# Nanobody design against the bacterial ribonuclease VapC

Target sequence: MTIFVDTGAWYGVADTSDRHHAAASRFYLAEAAPGRFVTSDLVMAEAWTLIASHLGRPAAVRFWETLRDARIPVLPVEATDIEAAWHIAQGFPDQDFSFTDCTSFALMERLGVTEAFAFDRHFLVYRYGANRQRAFRRRPS

Starting nanobody: QLQLVESGGGLVQAGGSMRLSCAASRNAEFLIVGWHRQAPGKQRELVAKILWEVTIYADSVKGRFTISRDNTKNTVYLQMNSLKVEDTAVYYCAAWPGLGVYDYWGQGTQVTVSS

Numbering is sequential along each chain, not by an antibody scheme. All structures and binding effects described here came from computational prediction, and none was measured.

The site on VapC was mostly helical. The nanobody's CDR1 lay along the helix bearing target Arg62, Phe63, Thr66 and Asp69, while CDR2 covered the stretch from target His21 to Ala30. CDR3 reached the target loops around Ala33 and Arg71.

## N27S/L51S

Binder Asn27 originally rested against target Arg62, and binder Leu51 against target Ser25, Tyr28 and Leu29. With serine at both positions, the variant was a far poorer predicted binder than the start. It could not be placed reliably on VapC, so lost hydrophobic packing at position 51 was only a plausible explanation.

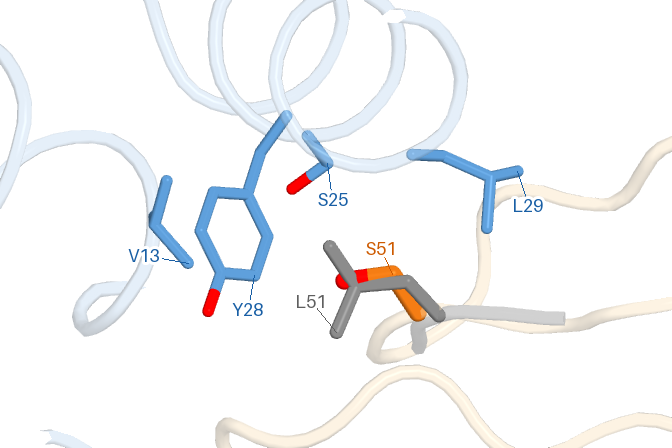
L51S near target Val13, Ser25, Tyr28 and Leu29, with the old side chain gray, the new one orange and target residues blue. In every panel, a dashed line is a polar contact in that particular model; some don't hold up in repeat predictions, and the text doesn't count them.

## V54A/G100A

Binder Val54 touched target Ser25, Arg26 and Leu29, whereas Gly100 in CDR3 had no consistent partner. The double alanine variant came out ahead in the prediction and became the current lead. Ala54 kept target Ser25 and Arg26, and Ala100 met target Ala70, although binder Tyr102 left target Arg71. The added methyl contact may have helped, but neither mutation was tested alone.

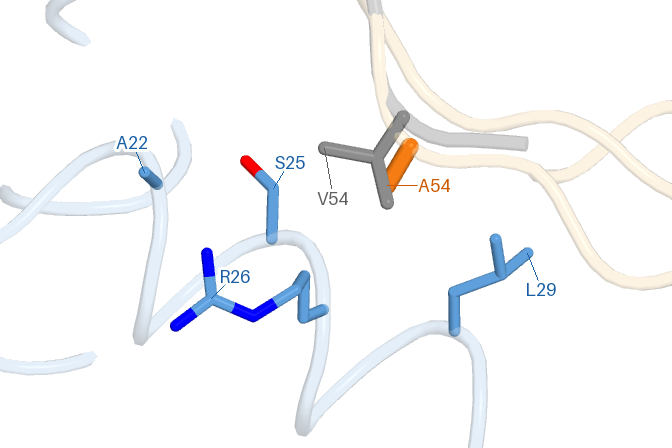
V54A beside target Ala22, Ser25, Arg26 and Leu29.

## F30L/L51A

Binder Phe30 sat among target Ala14, Arg62, Phe63 and Thr66, and Leu51 spanned target Ser25, Tyr28 and Leu29. Shrinking both put the variant far behind in the prediction. Leu30 touched target Val13, Phe63 and Thr66, with a backbone hydrogen bond to Tyr28, but Ala51 reached only target Leu29. Binder Lys49 also lost its hydrogen bond to that residue, suggesting a loosened CDR2.

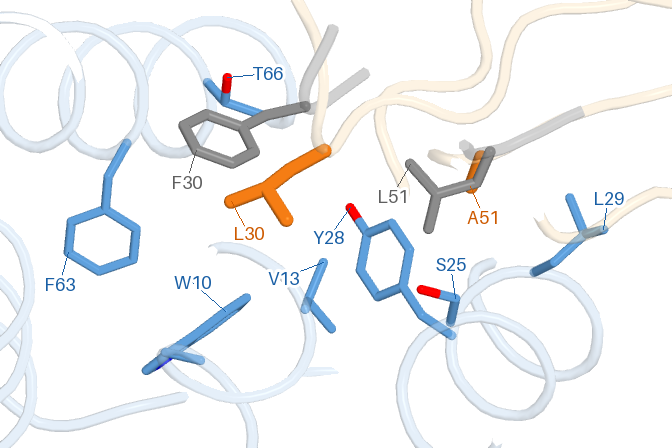
F30L/L51A among target Val13, Ser25, Tyr28, Leu29, Phe63 and Thr66.

## E53D/D103N

Binder Glu53 hydrogen-bonded to target His21, and binder Asp103 formed a salt bridge with target Arg71. This variant was a poorer predicted binder than the current lead. Neither replacement held a regular contact, probably because Asp53 was too short and Asn103 lacked the charge.

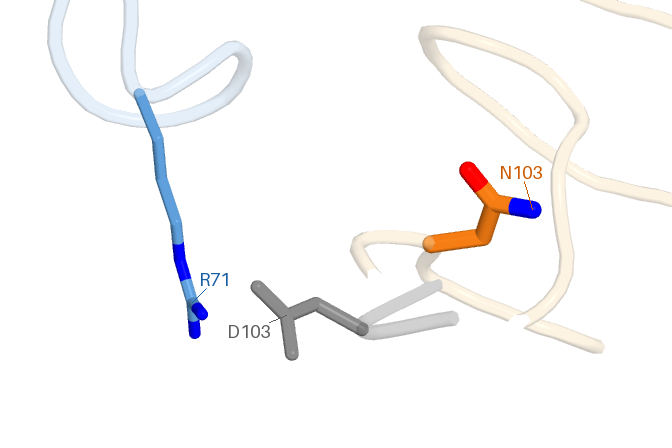
D103N with target Arg71.

## P97D

Pro97 in CDR3 lay against target Ala70 and hydrogen-bonded through its backbone to target Tyr28. Aspartate came out behind in the prediction. It still touched both residues and hydrogen-bonded to Tyr28, so the contacts offered little explanation. Proline's ring may have held the loop in a useful shape.

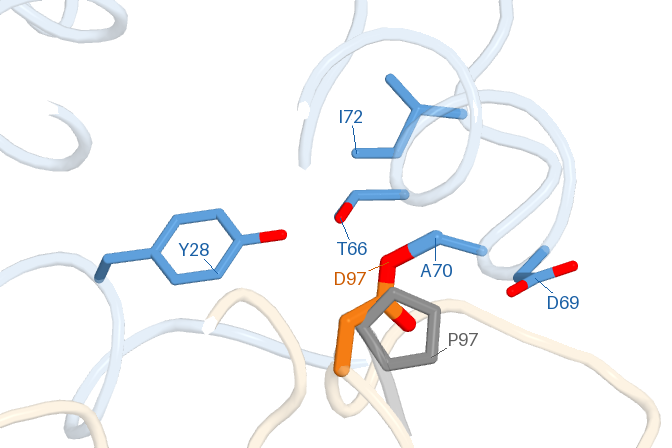
P97D near target Tyr28, Asp69 and Ala70.

## K49W

Binder Lys49 leaned on target Leu29 and donated a hydrogen bond to its backbone. Tryptophan made a much poorer predicted binder, with no dependable bound arrangement. A rigid, bulky indole probably could not reproduce the reach and bonding of the slender lysine.

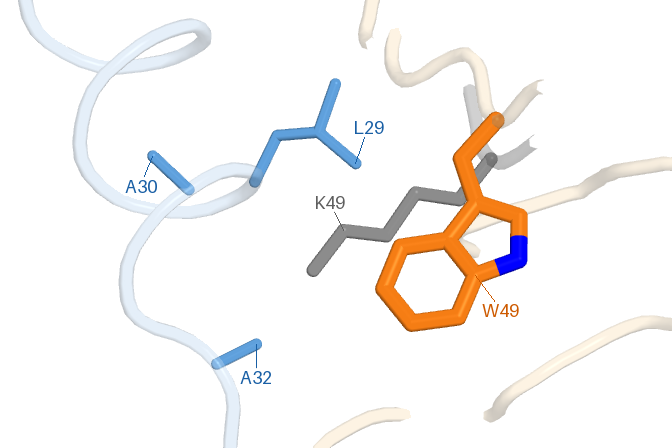
K49W beside target Leu29, Ala30 and Ala32.

## F30V/I56P

Binder Phe30 occupied the patch around target Phe63, while Ile56 in CDR2 covered target Leu29 and Ala30. The variant fell far behind the current lead in the prediction, and its position on VapC was uncertain. Valine may have underfilled the patch, or proline may have distorted the CDR2 backbone.

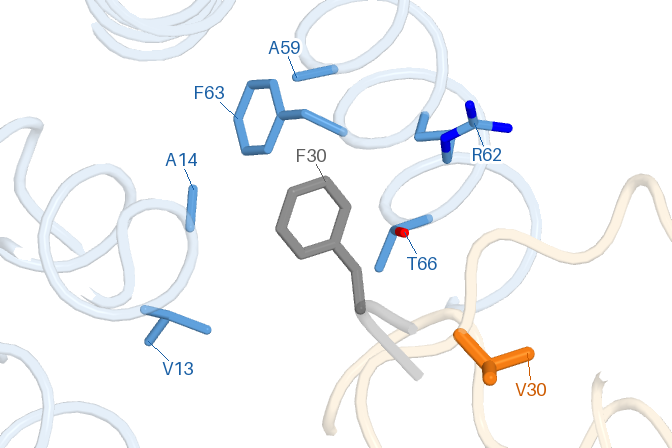
F30V laid onto the earlier design's pose, near target Ala14, Arg62, Phe63 and Thr66.

## F30L/D103N

This pairing changed binder Phe30, which contacted target Ala14, Arg62, Phe63 and Thr66, and binder Asp103, the partner of target Arg71. The result was a poorer predicted binder. Leu30 retained those neighbours, but Asn103 lost the salt bridge, and binder Leu99 now met target Arg71. Both variants carrying D103N had fallen behind, which pointed to the missing charge without isolating it.

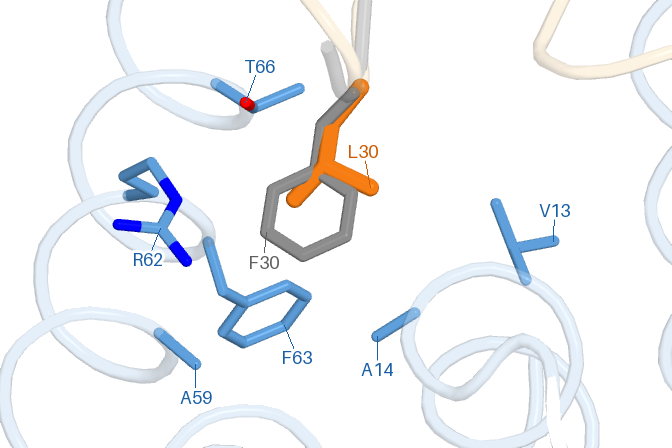
F30L among target Ala14, Arg62, Phe63 and Thr66.

## F30S/G98L

Binder Phe30 bridged target Ala14 and the Arg62 helix, while binder Gly98 only grazed target Ala32, Ala33 and Pro34. In the prediction, the variant came out far behind. Ser30 merely brushed target Arg62, and Leu98 made faint contact with target Ala70 and Arg71. Binder Asn27 and Glu29 lost their respective packing and salt bridge with target Arg62, and Leu51 left target Ser25. Either mutation could have shifted the binder.

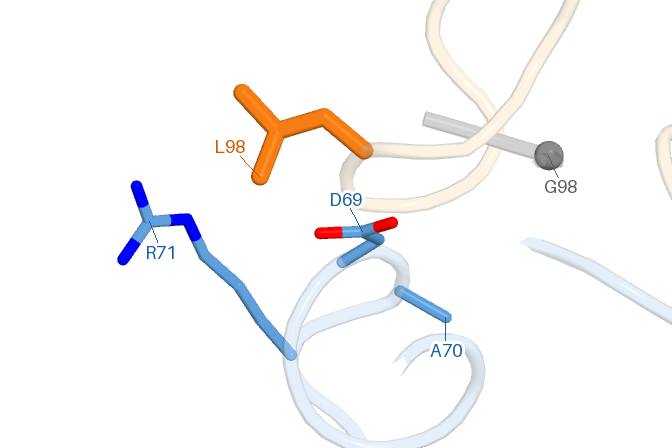
G98L near target Asp69, Ala70 and Arg71, with the old binder laid onto the new pose.

## A54E/A100M

Binder Ala54 sat against target Ser25 and Arg26, and Ala100 against target Ala70. Lengthening both gave a poorer predicted binder. Glu54 kept its neighbours and even added a salt bridge to target Arg26, but Met100 left Ala70 and only skimmed target Pro34 and Gly35. The new ion pair apparently did not repay the cost of accommodating longer side chains.

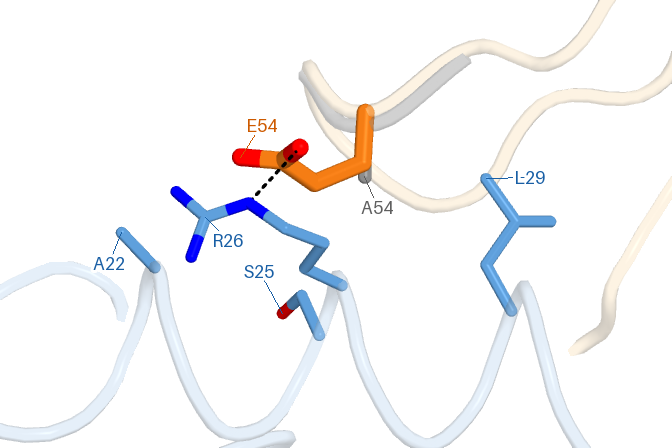
A54E beside target Ser25, Arg26 and Leu29.

## I32V

Ile32 in CDR1 pressed against target Tyr28 and Leu29. Valine, one carbon smaller, came out behind in the prediction. It touched the same residues, but binder Trp96 gained contact with target Tyr28 and Ala70 while Pro97 lost Ala70. Isoleucine probably filled this space more completely.

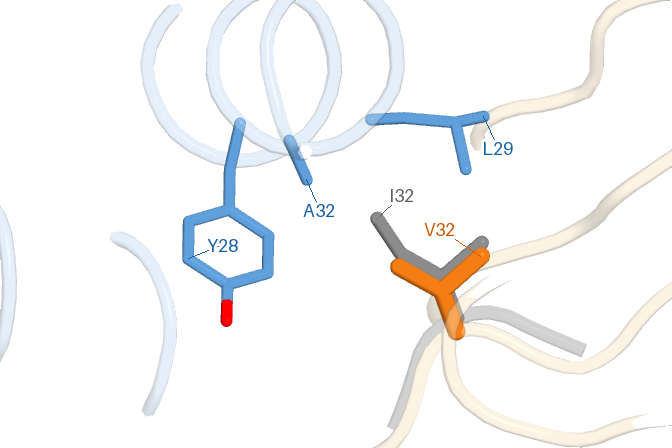
I32V with target Tyr28, Leu29 and Ala32.

## L99D

Leu99 in CDR3 lay against target Pro34 and Ile72. The aspartate variant was a better predicted binder and became the current lead. Asp99 scarcely reached target Pro34, but binder Trp96 engaged target Ala70 and Tyr102 regained target Arg71. A residue comfortable in water may have let the rest of CDR3 settle more favorably.

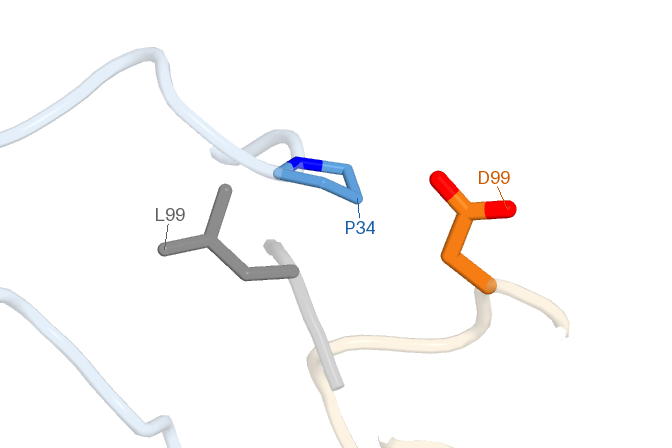
L99D near target Pro34, with the old binder laid onto the new pose.

## F30L/L31F

In the current lead, binder Phe30 touched target Ala14, Arg62, Phe63 and Thr66, and its neighbour Leu31 also touched Thr66. Swapping the two side chains left the prediction about level, and the swap was not kept. Leu30 lost target Arg62, while Phe31 met target Asp69 instead of Thr66. Both mutations may have been tolerated, or their effects may have cancelled.

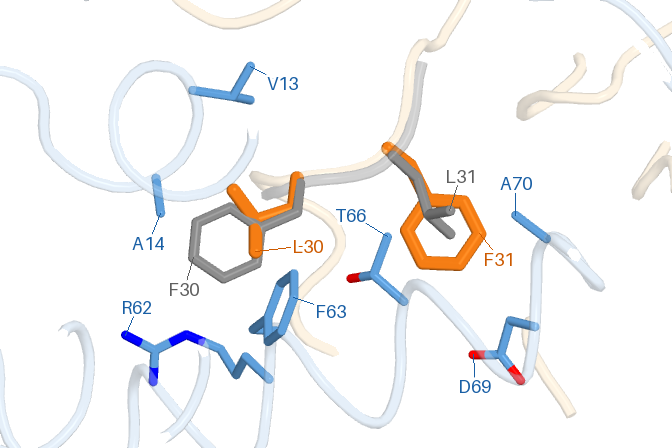
F30L/L31F among target Ala14, Arg62, Phe63, Thr66 and Asp69.

## F30L/L51F

Here binder Phe30, between target Ala14 and the Arg62 helix, changed alongside Leu51, which covered target Ser25, Tyr28 and Leu29. The variant came out ahead in the prediction and took over as the current lead. Leu30 gave up target Ala14, Phe51 added target Val13 to the old contacts, and binder Ala54 reached target Leu29. Fuller packing at position 51 was a likely contributor, consistent with the serine and alanine variants, though L51F was never tested alone.

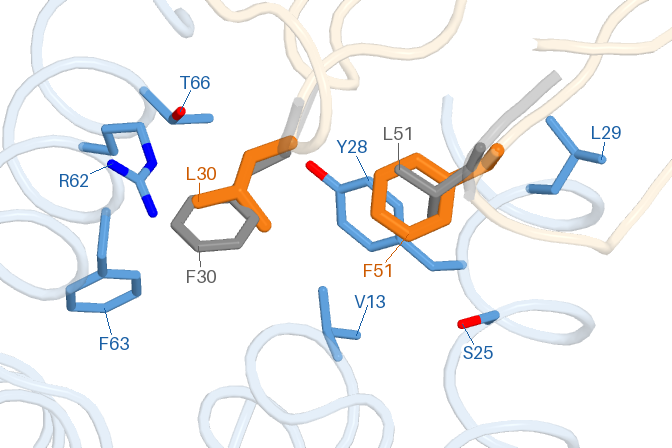
F30L/L51F among target Val13, Ser25, Tyr28, Leu29, Arg62, Phe63 and Thr66.

## P97T

Binder Pro97 now rested on target Asp69 and Ala70, with its backbone still hydrogen-bonded to target Tyr28. Threonine made a poorer predicted binder. It preserved the packing but lost the hydrogen bond. As with aspartate, removing proline's constraint may have loosened the loop.

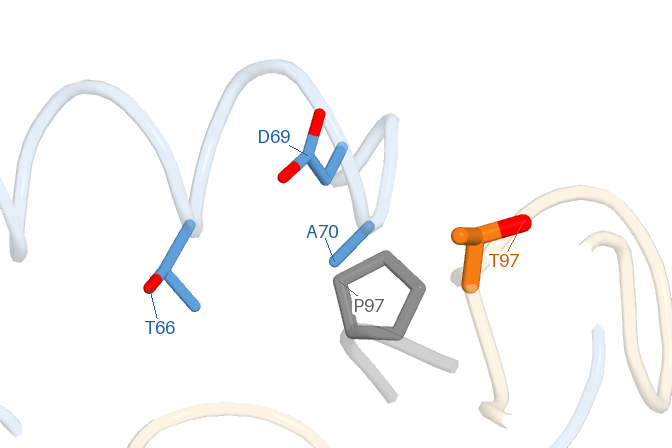
P97T beside target Thr66, Asp69 and Ala70.

## The resulting design: F30L/L51F/V54A/L99D/G100A

The best design overall combined V54A/G100A, L99D and F30L/L51F. It was a far better predicted binder than the start, with a confidently modelled interface.

Final sequence: QLQLVESGGGLVQAGGSMRLSCAASRNAELLIVGWHRQAPGKQRELVAKIFWEATIYADSVKGRFTISRDNTKNTVYLQMNSLKVEDTAVYYCAAWPGDAVYDYWGQGTQVTVSS

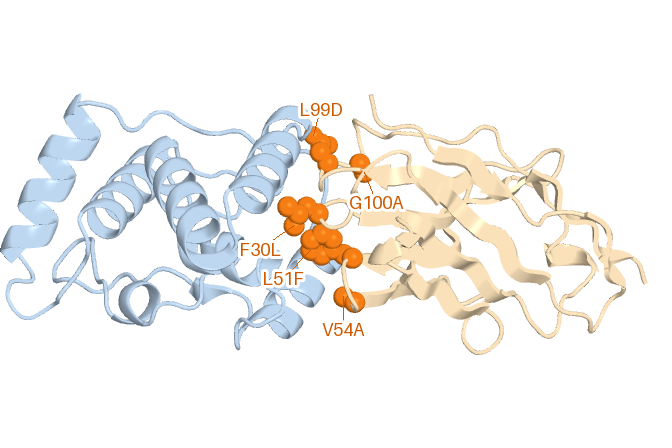
The final complex, with VapC pale blue, the nanobody pale orange and the mutated side chains as orange spheres.

## What VapC wants from a binder

The predictions favored full hydrophobic coverage of target Tyr28 and Leu29, with isoleucine at binder position 32 and a large nonpolar residue such as phenylalanine at 51. Binder Lys49 and Pro97 supplied hydrogen bonds there, and each beat the single replacements tried. Binder Trp52, bonded to the backbone of target Val13, was never varied. Against target Phe63 and Thr66, either phenylalanine or leucine served at position 30.

Around that core, the favored binder had alanines at 54 and 100, aspartate rather than leucine at 99, and Glu53 and Asp103 retained as partners for target His21 and Arg71. Apart from position 99, those preferences rested on paired mutations, as did the caution against small residues at 30 or 51, proline at 56 and leucine at 98. The most direct predicted warnings were against tryptophan at 49, trimming Ile32 and replacing Pro97.